# Mutations in a minibinder against a bacterial SH3b domain-containing protein

The target is a bacterial SH3b domain-containing protein.

Target sequence: MKKLSLFLITALMFAGIGISSETYAKDIIPVRPNVTQTTTIGMYQVGDDVKIYKEPNEDSQILYRVRWNNDEFFPSEIGFDNFFTVFLPKKNLALVSVTDFNDDWVEIIYNNSTGQTGWIKKDDPYKFMTWINFYNTYGKKYGLVLLKSAPETCKDIKAQTEDLAKTISTMNYPQKINLNVIRGNWALVSVFDLDKTPKTGYVRWRSDNGVRYFFPDIK

Starting binder sequence: MRFRRIVRLLERHSDNPAVARGYRRFIEAFSNGPSPSPREVFEELLVDLAASGDPELYEEFERVFERS

The two are predicted to dock like this:
């Protein structure tokens, strides 16, 4: 009984790793290469009831009313994975990608799989952050992870902020990537690799047209 | 006024100290409102750039502001 119960709990924990909602909720890696990454300038924190307008004014057609909690998302044709770029509710992070804004309105991508955009009315302060703000806040705190979609050349650690700069080292099995400084599309990082001595140098975290290759490893 | 081009311009020139300072202030103005507005912050940056003696940089920023 006791040993069987412990074994069953252990087995369920291993099976649960594959279905754990917390594991999926922490995985903020963009899963689809798409041209809409290149149109984004940052992210906006949204609440649990969001009216998405066709145009940035109150008389405009409402395209969708998005409502959600930790377990459910309406409408189902959008869903958590398509709406949020970062969703970590235990950390109060519910971030959607932003493509533009004016004084009172924010243009968001409300479906990351289609690239569809719409306007939401600006809410309370501290809701918007640029990509660089986001990396300086969360990337410096938690470090970075290399995205699976990144080119193999992104594993190269450079001496300078240039693609043709000398390669100091190449990542093999990076265990931790500490962010020191963001410089444009380059990041000064310290890489702790499983089979190499730690190295400090520049990695390209974002392409010149805005495709992200590294992302904050928010826990 | 639409701010996408302004944000990209500010990021592109963020190794310039005045631009980096203006960028932080611009985003704070959008987040904190109502005063100073993002427009007012960018206009103050234009004045700083005009005084800095880099007329090409000033003209680029003014052109983007006019388009926005």
């Amino acid at each position: 009984m006791k040993k069987l119960s412990l074994f069953l709990i252990t087995a369920l924990m291993f099976a649960g790793i594959g279905i754990s909602s917390e594991t999926y909720a922490k995985d903020i890696i963009p899963v689809r290469p798409n041209v809409t990454q290149t149109t984004t300038i940052g992210m906006y924190q949204v609440g649990d009831d969001v009216k998405i307008y066709k145009e940035p004014n109150e008389d405009s057609q409402i395209l969708y009313r998005v409502r959600w909690n930790n377990d459910e998302f309406f409408p189902s044709e959008i869903g958590f994975d398509n709406f949020f770029t970062v969703f970590l509710p235990k950390k109060n992070l519910a971030l959607v990608s932003v493509t533009d804004f004016n004084d009172d309105w924010v243009e968001i991508i409300y479906n990351n799989s289609t690239g569809q955009t719409g306007w939401i009315k600006k809410d309370d302060p501290y809701k918007f952050m640029t990509w660089i703000n986001f990396y300086n806040t969360y990337g410096k705190k938690y470090g970075l992870v290399l995205l699976k979609s990144a080119p193999e050349t992104c594993k190269d650690i450079k001496a300078q902020t240039e693609d043709l700069a000398k390669t100091i080292s190449t990542m093999n099995y990076p265990q931790k990537i500490n962010l020191n400084v963001i410089r444009g599309n380059w990041a000064l990082v310290s890489v702790f690799d499983l089979d190499k001595t730690p190295k400090t140098g520049y990695v390209r975290w974002r392409s010149d047209n805005g495709v992200r290759y590294f992302f904050p490893d928010i826990k | 006024m639409r701010f996408r081009r302004i944000v990209r311009l500010l990021e592109r020139h963020s190794d310039n100290p005045a631009v980096a300072r203006g960028y932080r202030r611009f985003i704070e103005a959008f987040s904190n409102g109502p005063s100073p507005s993002p427009r007012e912050v960018f206009e103050e940056l234009l004045v700083d750039l005009a005084a800095s003696g880099d007329p090409e940089l000033y003209e680029e920023f003014e052109r983007v502001f006019e388009r926005s």

All structures and effects on binding described here are computed predictions, not measurements.

## R4Q

The R4Q mutant's predicted engagement with the target remains about steady. In helix 1 of the binder, R4 forms a salt bridge with target D100. Glutamine gives up that charge pair but keeps the backbone hydrogen bond to D100, adds hydrogen bonds to the backbone of target T39 and T99, and rests against target I41, T99 and D100. The new contacts may offset the lost salt bridge. The starting design remains the baseline.

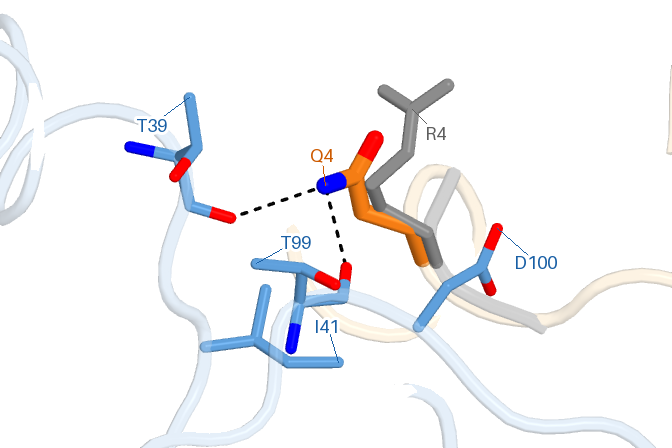
R4Q beside target T39, I41, T99 and D100, with the old side chain in gray, the new one in orange and target residues in blue. Each close-up shows one of several predicted models, with close polar atoms joined by dashes; the description keeps to bonds found in a majority of the models.

## F3L

The F3L mutant looks like a far worse binder than the baseline in the prediction. F3, in helix 1, lies against target F101 and N102, while its backbone hydrogen-bonds to D100 and to the backbone of F101. Leucine preserves all of this, and binder R4, V7 and R8 even pick up contacts with target I41 or T130. The contacts therefore do not explain the loss, although a smaller aliphatic side chain may fill the site less well than a flat ring. F3 is kept.

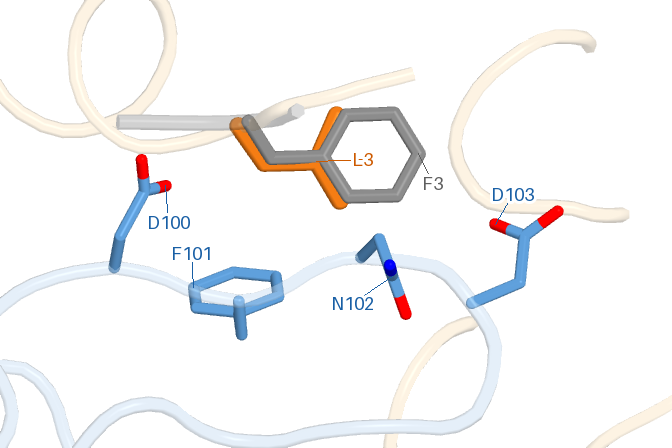
F3L beside target D100, F101, N102 and D103.

## F3K

The expected effect of F3K on affinity is strongly detrimental. With lysine at this helix 1 position, no reliable bound arrangement emerges, so new contacts cannot be assigned. A flexible, charged side chain is plausibly a poor substitute for a ring lying against target F101, despite the nearby aspartates. The baseline is unchanged.

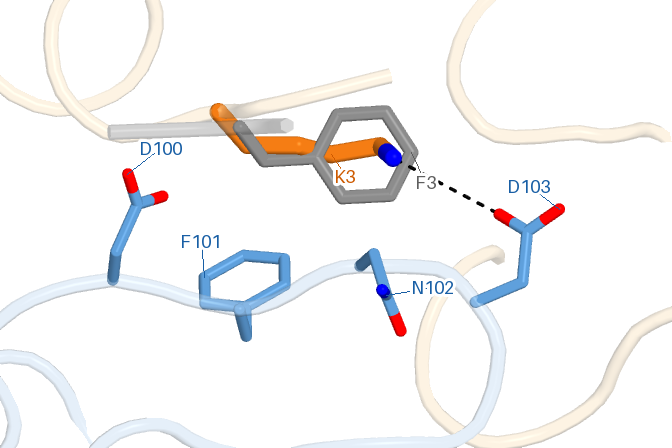
F3K with target D100, F101, N102 and D103.

## R8F

Modeling suggests that, upon R8F, the binder gains affinity for the target. R8, in helix 1, donates a hydrogen bond to the backbone of target T38. Phenylalanine loses that bond and instead lies against target I41. Covering this nonpolar side chain is probably worth more than a polar bond for which water can compete. The R8F mutant becomes the baseline.

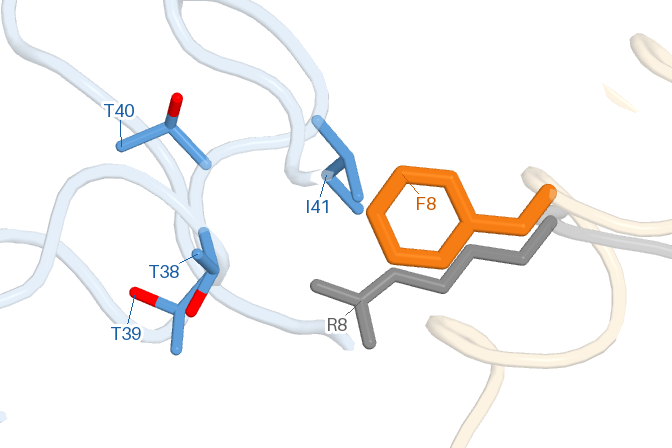
R8F near target T38, T39, T40 and I41.

## R2Q

The R2Q mutant is predicted to bind less tightly than the baseline. R2, in the binder's N-terminal loop, lies against target D100 and W119 and forms a salt bridge with D100. Glutamine still reaches D100 but loses both the salt bridge and the contact with W119. Either loss could matter, since arginine's flat, charged tip suits both carboxylates and aromatic rings. R2 is retained.

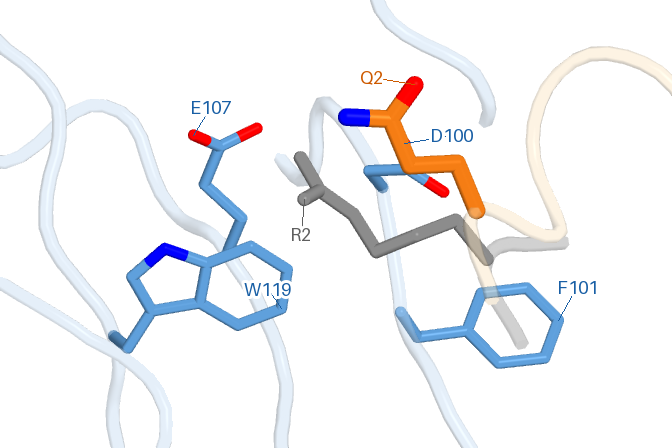
R2Q near target D100, F101, E107 and W119.

## F26L

The F26L mutant gains predicted affinity. At this helix 2 position, phenylalanine and leucine both make nonpolar contact with target F101. The only other difference is that binder F3 loses a contact with target D103, so the contacts offer no clear reason for the gain. F26L joins R8F in the baseline.

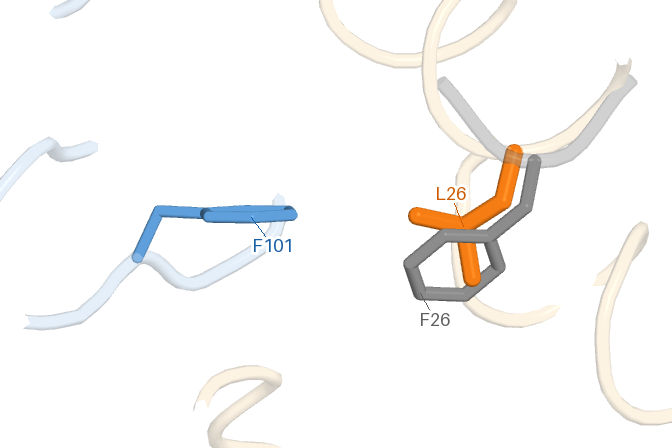
F26L next to target F101.

## S31N

With S31N, the binder's modeled engagement with the target intensifies. S31, in helix 2, hydrogen-bonds to the backbone of target F128. Asparagine keeps that bond, lies against target K127 and F128, and adds a hydrogen bond from its own backbone to K127. The larger amide appears to cover more of this strand without sacrificing the polar interaction. The baseline now carries R8F, F26L and S31N.

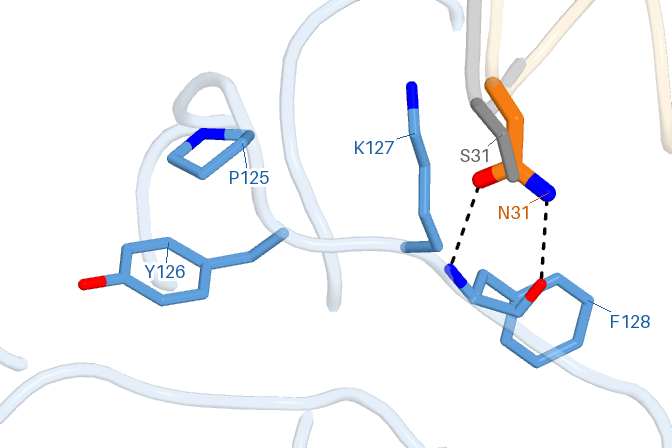
S31N beside target P125, Y126, K127 and F128.

## F8L

The F8L mutant looks like neither a better nor a worse binder than the baseline in the model. Leucine at this helix 1 position contacts target I41 just as phenylalanine does. The site thus seems to need a nonpolar surface, which does not have to be aromatic. F8 stays in the baseline.

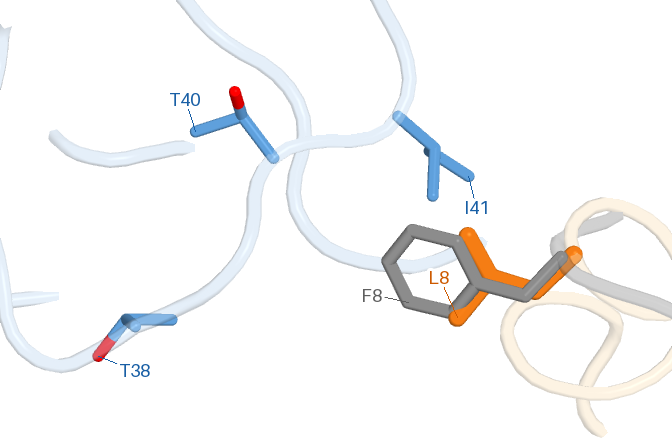
F8L near target T38, T40 and I41.

## F3I

The predicted effect of F3I on affinity is detrimental. Isoleucine keeps the backbone hydrogen bonds to target D100 and F101 and still touches F101, but it no longer reaches N102. Binder V7 and L26 also lose contact with F101, which suggests that the branched side chain loosens the whole nonpolar cluster around that ring. As with leucine, hydrophobicity alone appears insufficient at position 3. The mutation is not adopted.

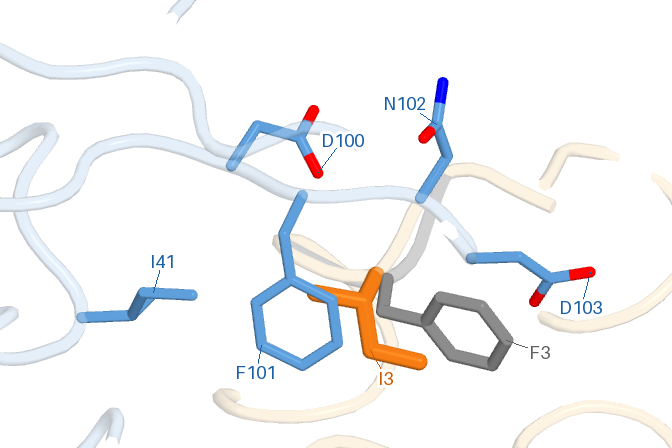
F3I among target I41, D100, F101, N102 and D103.

## M1Q

Modeling suggests that, upon M1Q, the binder retains its affinity for the target. The first residue of the N-terminal loop only grazes target F101 and N102, whether it is methionine or glutamine. With so little contact, the change from a nonpolar to a polar side chain probably has little to act on. M1 is kept.

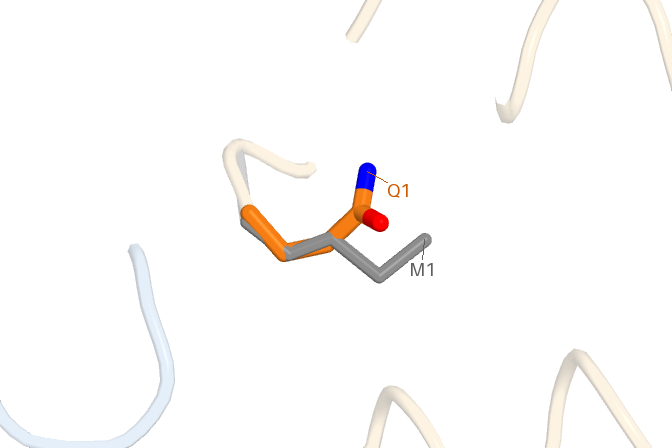
M1Q, with no target residue close enough to be drawn.

## E11Q

The E11Q mutant is expected to bind less tightly than the baseline. E11, in helix 1, rests against target I132 and forms a salt bridge with target R206. Glutamine has nearly the same shape and preserves the I132 contact, but offers R206 only a neutral hydrogen bond. This close comparison points to the negative charge as the useful feature. E11 is retained.

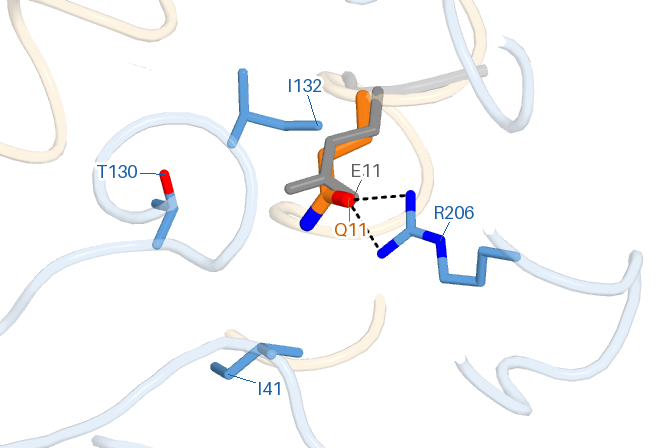
E11Q near target I41, T130, I132 and R206.

## L26F

The L26F mutant roughly keeps its predicted affinity. The restored phenylalanine in helix 2 contacts target F101, as leucine does. Elsewhere, binder F3 regains its contact with target D103, and binder R4 loses one with target T99. This reversal does not mirror the earlier gain from F26L, and the contacts do not show why. The binder now also carries N31, so leucine's advantage may be modest or may depend on the background. L26 remains in the baseline.

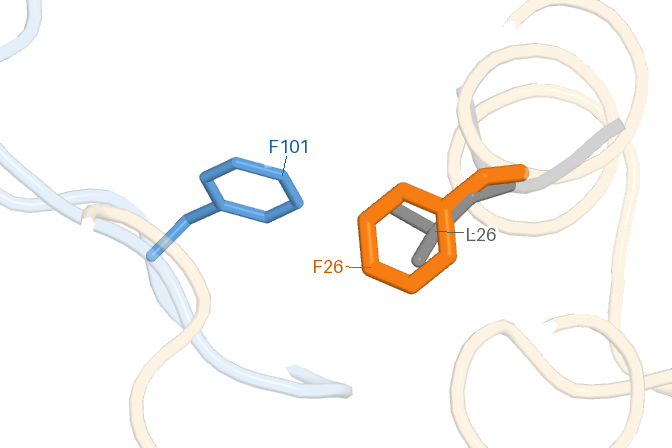
L26F next to target F101.

## F30E

With F30E, the binder's predicted engagement with the target fades. F30, in helix 2, sits among target F101, V106, K122 and F128, and its backbone hydrogen-bonds to K122. Glutamate forms a salt bridge with K122 and still touches both phenylalanines, but loses the V106 contact and the backbone bond. Binder L26 also parts from target F101, and binder N31 and N32 lose their hydrogen bonds to target K127. The salt bridge apparently cannot pay for removing a ring from a largely nonpolar pocket and disturbing its neighbors. F30 is kept.

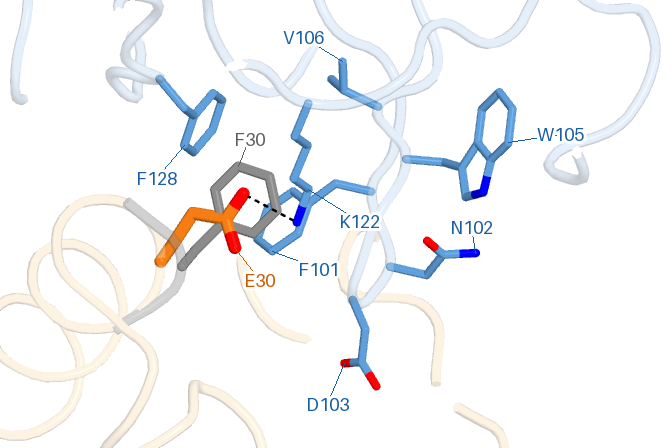
F30E among target F101, V106, K122 and F128.

## F8Y

The F8Y mutant is modeled as a binder about equal to the baseline. Tyrosine lies against target I41 as phenylalanine does, and its hydroxyl finds no hydrogen-bond partner on the target. Together with F8L, this suggests that covering I41 matters more than which large hydrophobic residue does so. The baseline keeps F8.

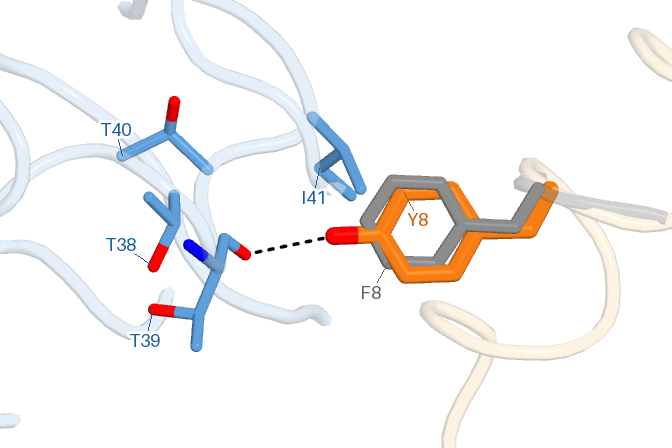
F8Y near target T38, T39, T40 and I41.

## R4Y

No appreciable effect on affinity is expected from R4Y. In the current baseline, binder R4 contacts target T99 and D100 but no longer forms the salt bridge seen at the start. Tyrosine exchanges the T99 contact for one with target I41 and preserves the backbone hydrogen bond to D100, while binder L26 loses touch with target F101. Arginine, glutamine and tyrosine all make that backbone bond, which may be why the side chain matters so little. R4 is retained.

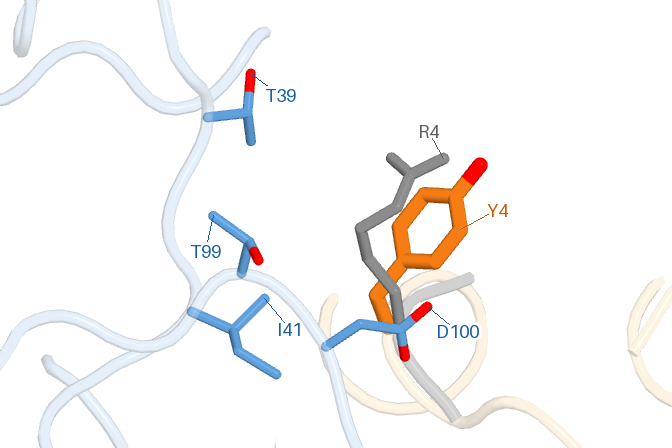
R4Y beside target T39, I41, T99 and D100.

## F30Y

Modeling suggests that, upon F30Y, the binder's affinity stays about the same. Tyrosine preserves the ring's contacts with target F101, V106, K122 and F128, along with the backbone bond to K122. It also reaches target D103 and hydrogen-bonds to the backbone of N102 and W105, while binder L26 loses its contact with target F101. The new bonds may merely repay that loss and the cost of taking a hydroxyl out of water. Set beside F30E, the result suggests that the ring is what this pocket favors. F30 stays.

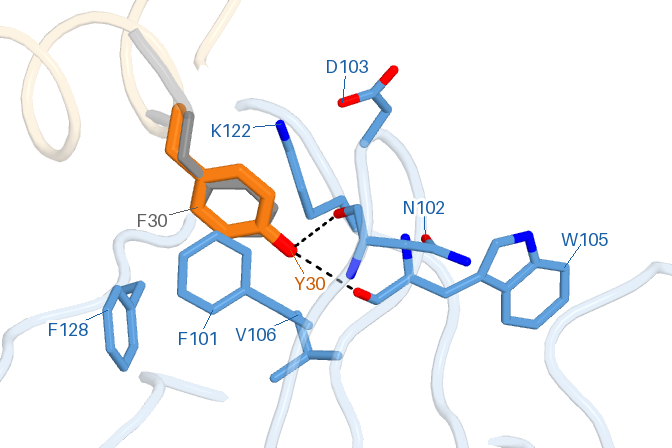
F30Y among target F101, N102, D103, W105, V106, K122 and F128.

## R2Y

The R2Y mutant may well bind as tightly as the baseline, according to the prediction. In this background, R2 of the binder's N-terminal loop lies against target D100 and W119 without a salt bridge. Tyrosine keeps both contacts and adds one with target N102. Since neutral tyrosine is tolerated where glutamine is not, reaching W119 with a large, flat group seems more important than a positive charge. The baseline keeps R2.

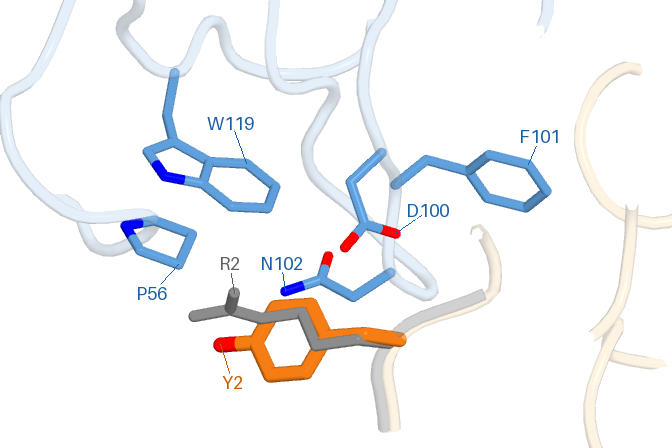
R2Y near target P56, D100, F101, N102 and W119.

## F3L in the R8F/F26L/S31N background

In this background, the F3L mutant loses predicted affinity. Leucine maintains the backbone hydrogen bonds to target D100 and F101 and the contact with F101, but no longer touches N102. Binder R4 also loses contact with target T99, and binder L26 with target F101. The penalty is less severe than in the starting design, but it again suggests that an aliphatic side chain cannot stand in for this ring. F3 is retained.

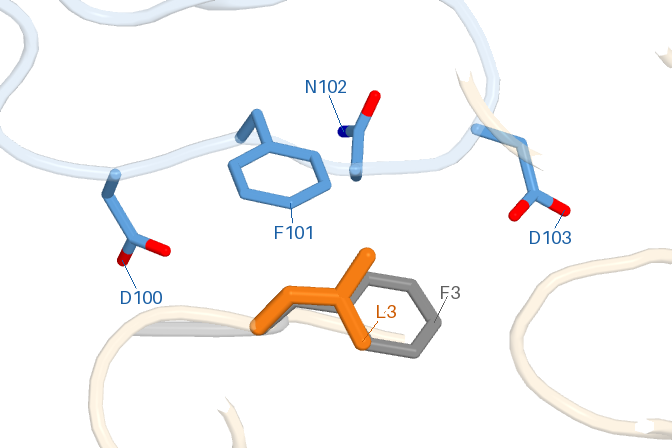
F3L beside target D100, F101, N102 and D103.

## The R8F/F26L/S31N design

The best design overall carries R8F, F26L and S31N. It is predicted to bind far better than the starting design, and its interface is modeled with confidence.

Final binder sequence: MRFRRIVFLLERHSDNPAVARGYRRLIEAFNNGPSPSPREVFEELLVDLAASGDPELYEEFERVFERS

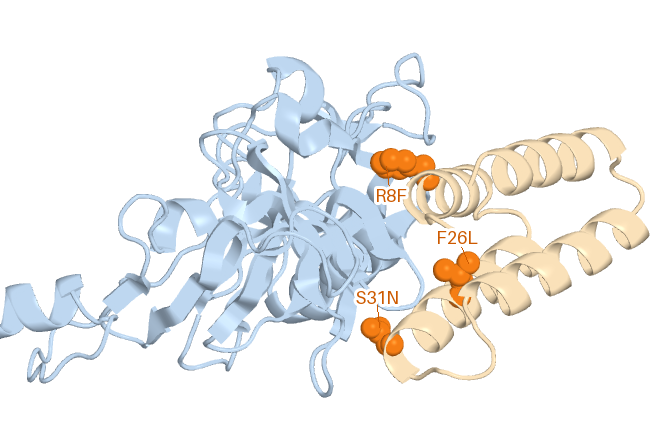
The final complex, with the target in pale blue, the binder in pale orange and the side chains that differ from the start as orange spheres.

## What the predictions favor against this target

The predictions favor a nonpolar cluster around target F101, formed by binder F3, V7, L26 and F30. Position 3 is the most demanding of those tested: phenylalanine outperforms leucine, isoleucine and lysine. Position 30 favors an aromatic ring, either phenylalanine or tyrosine, in the pocket lined by target F101, V106, K122 and F128. Position 26 accepts leucine or phenylalanine, with an uncertain edge for leucine.

Around this cluster, the models favor a large hydrophobic residue at binder position 8 to cover target I41, and a negative charge at position 11 to pair with target R206. Position 2 does best with arginine or tyrosine reaching target W119, and position 31 prefers asparagine to serine against target K127 and F128. Binder positions 1 and 4 tolerate the substitutions tried, with position 4 holding target D100 through its backbone. Binder V7, Y23, I27 and N32 also contact the target, but their preferences are untested.

The changes to avoid are replacing the ring at binder position 3, putting glutamate in place of the ring at position 30, neutralizing E11, shortening position 2 to glutamine and returning position 8 to arginine. Extra polar contacts do not by themselves improve predicted affinity, as neither the salt bridge from E30 nor the hydrogen bonds from Y30 bring a gain.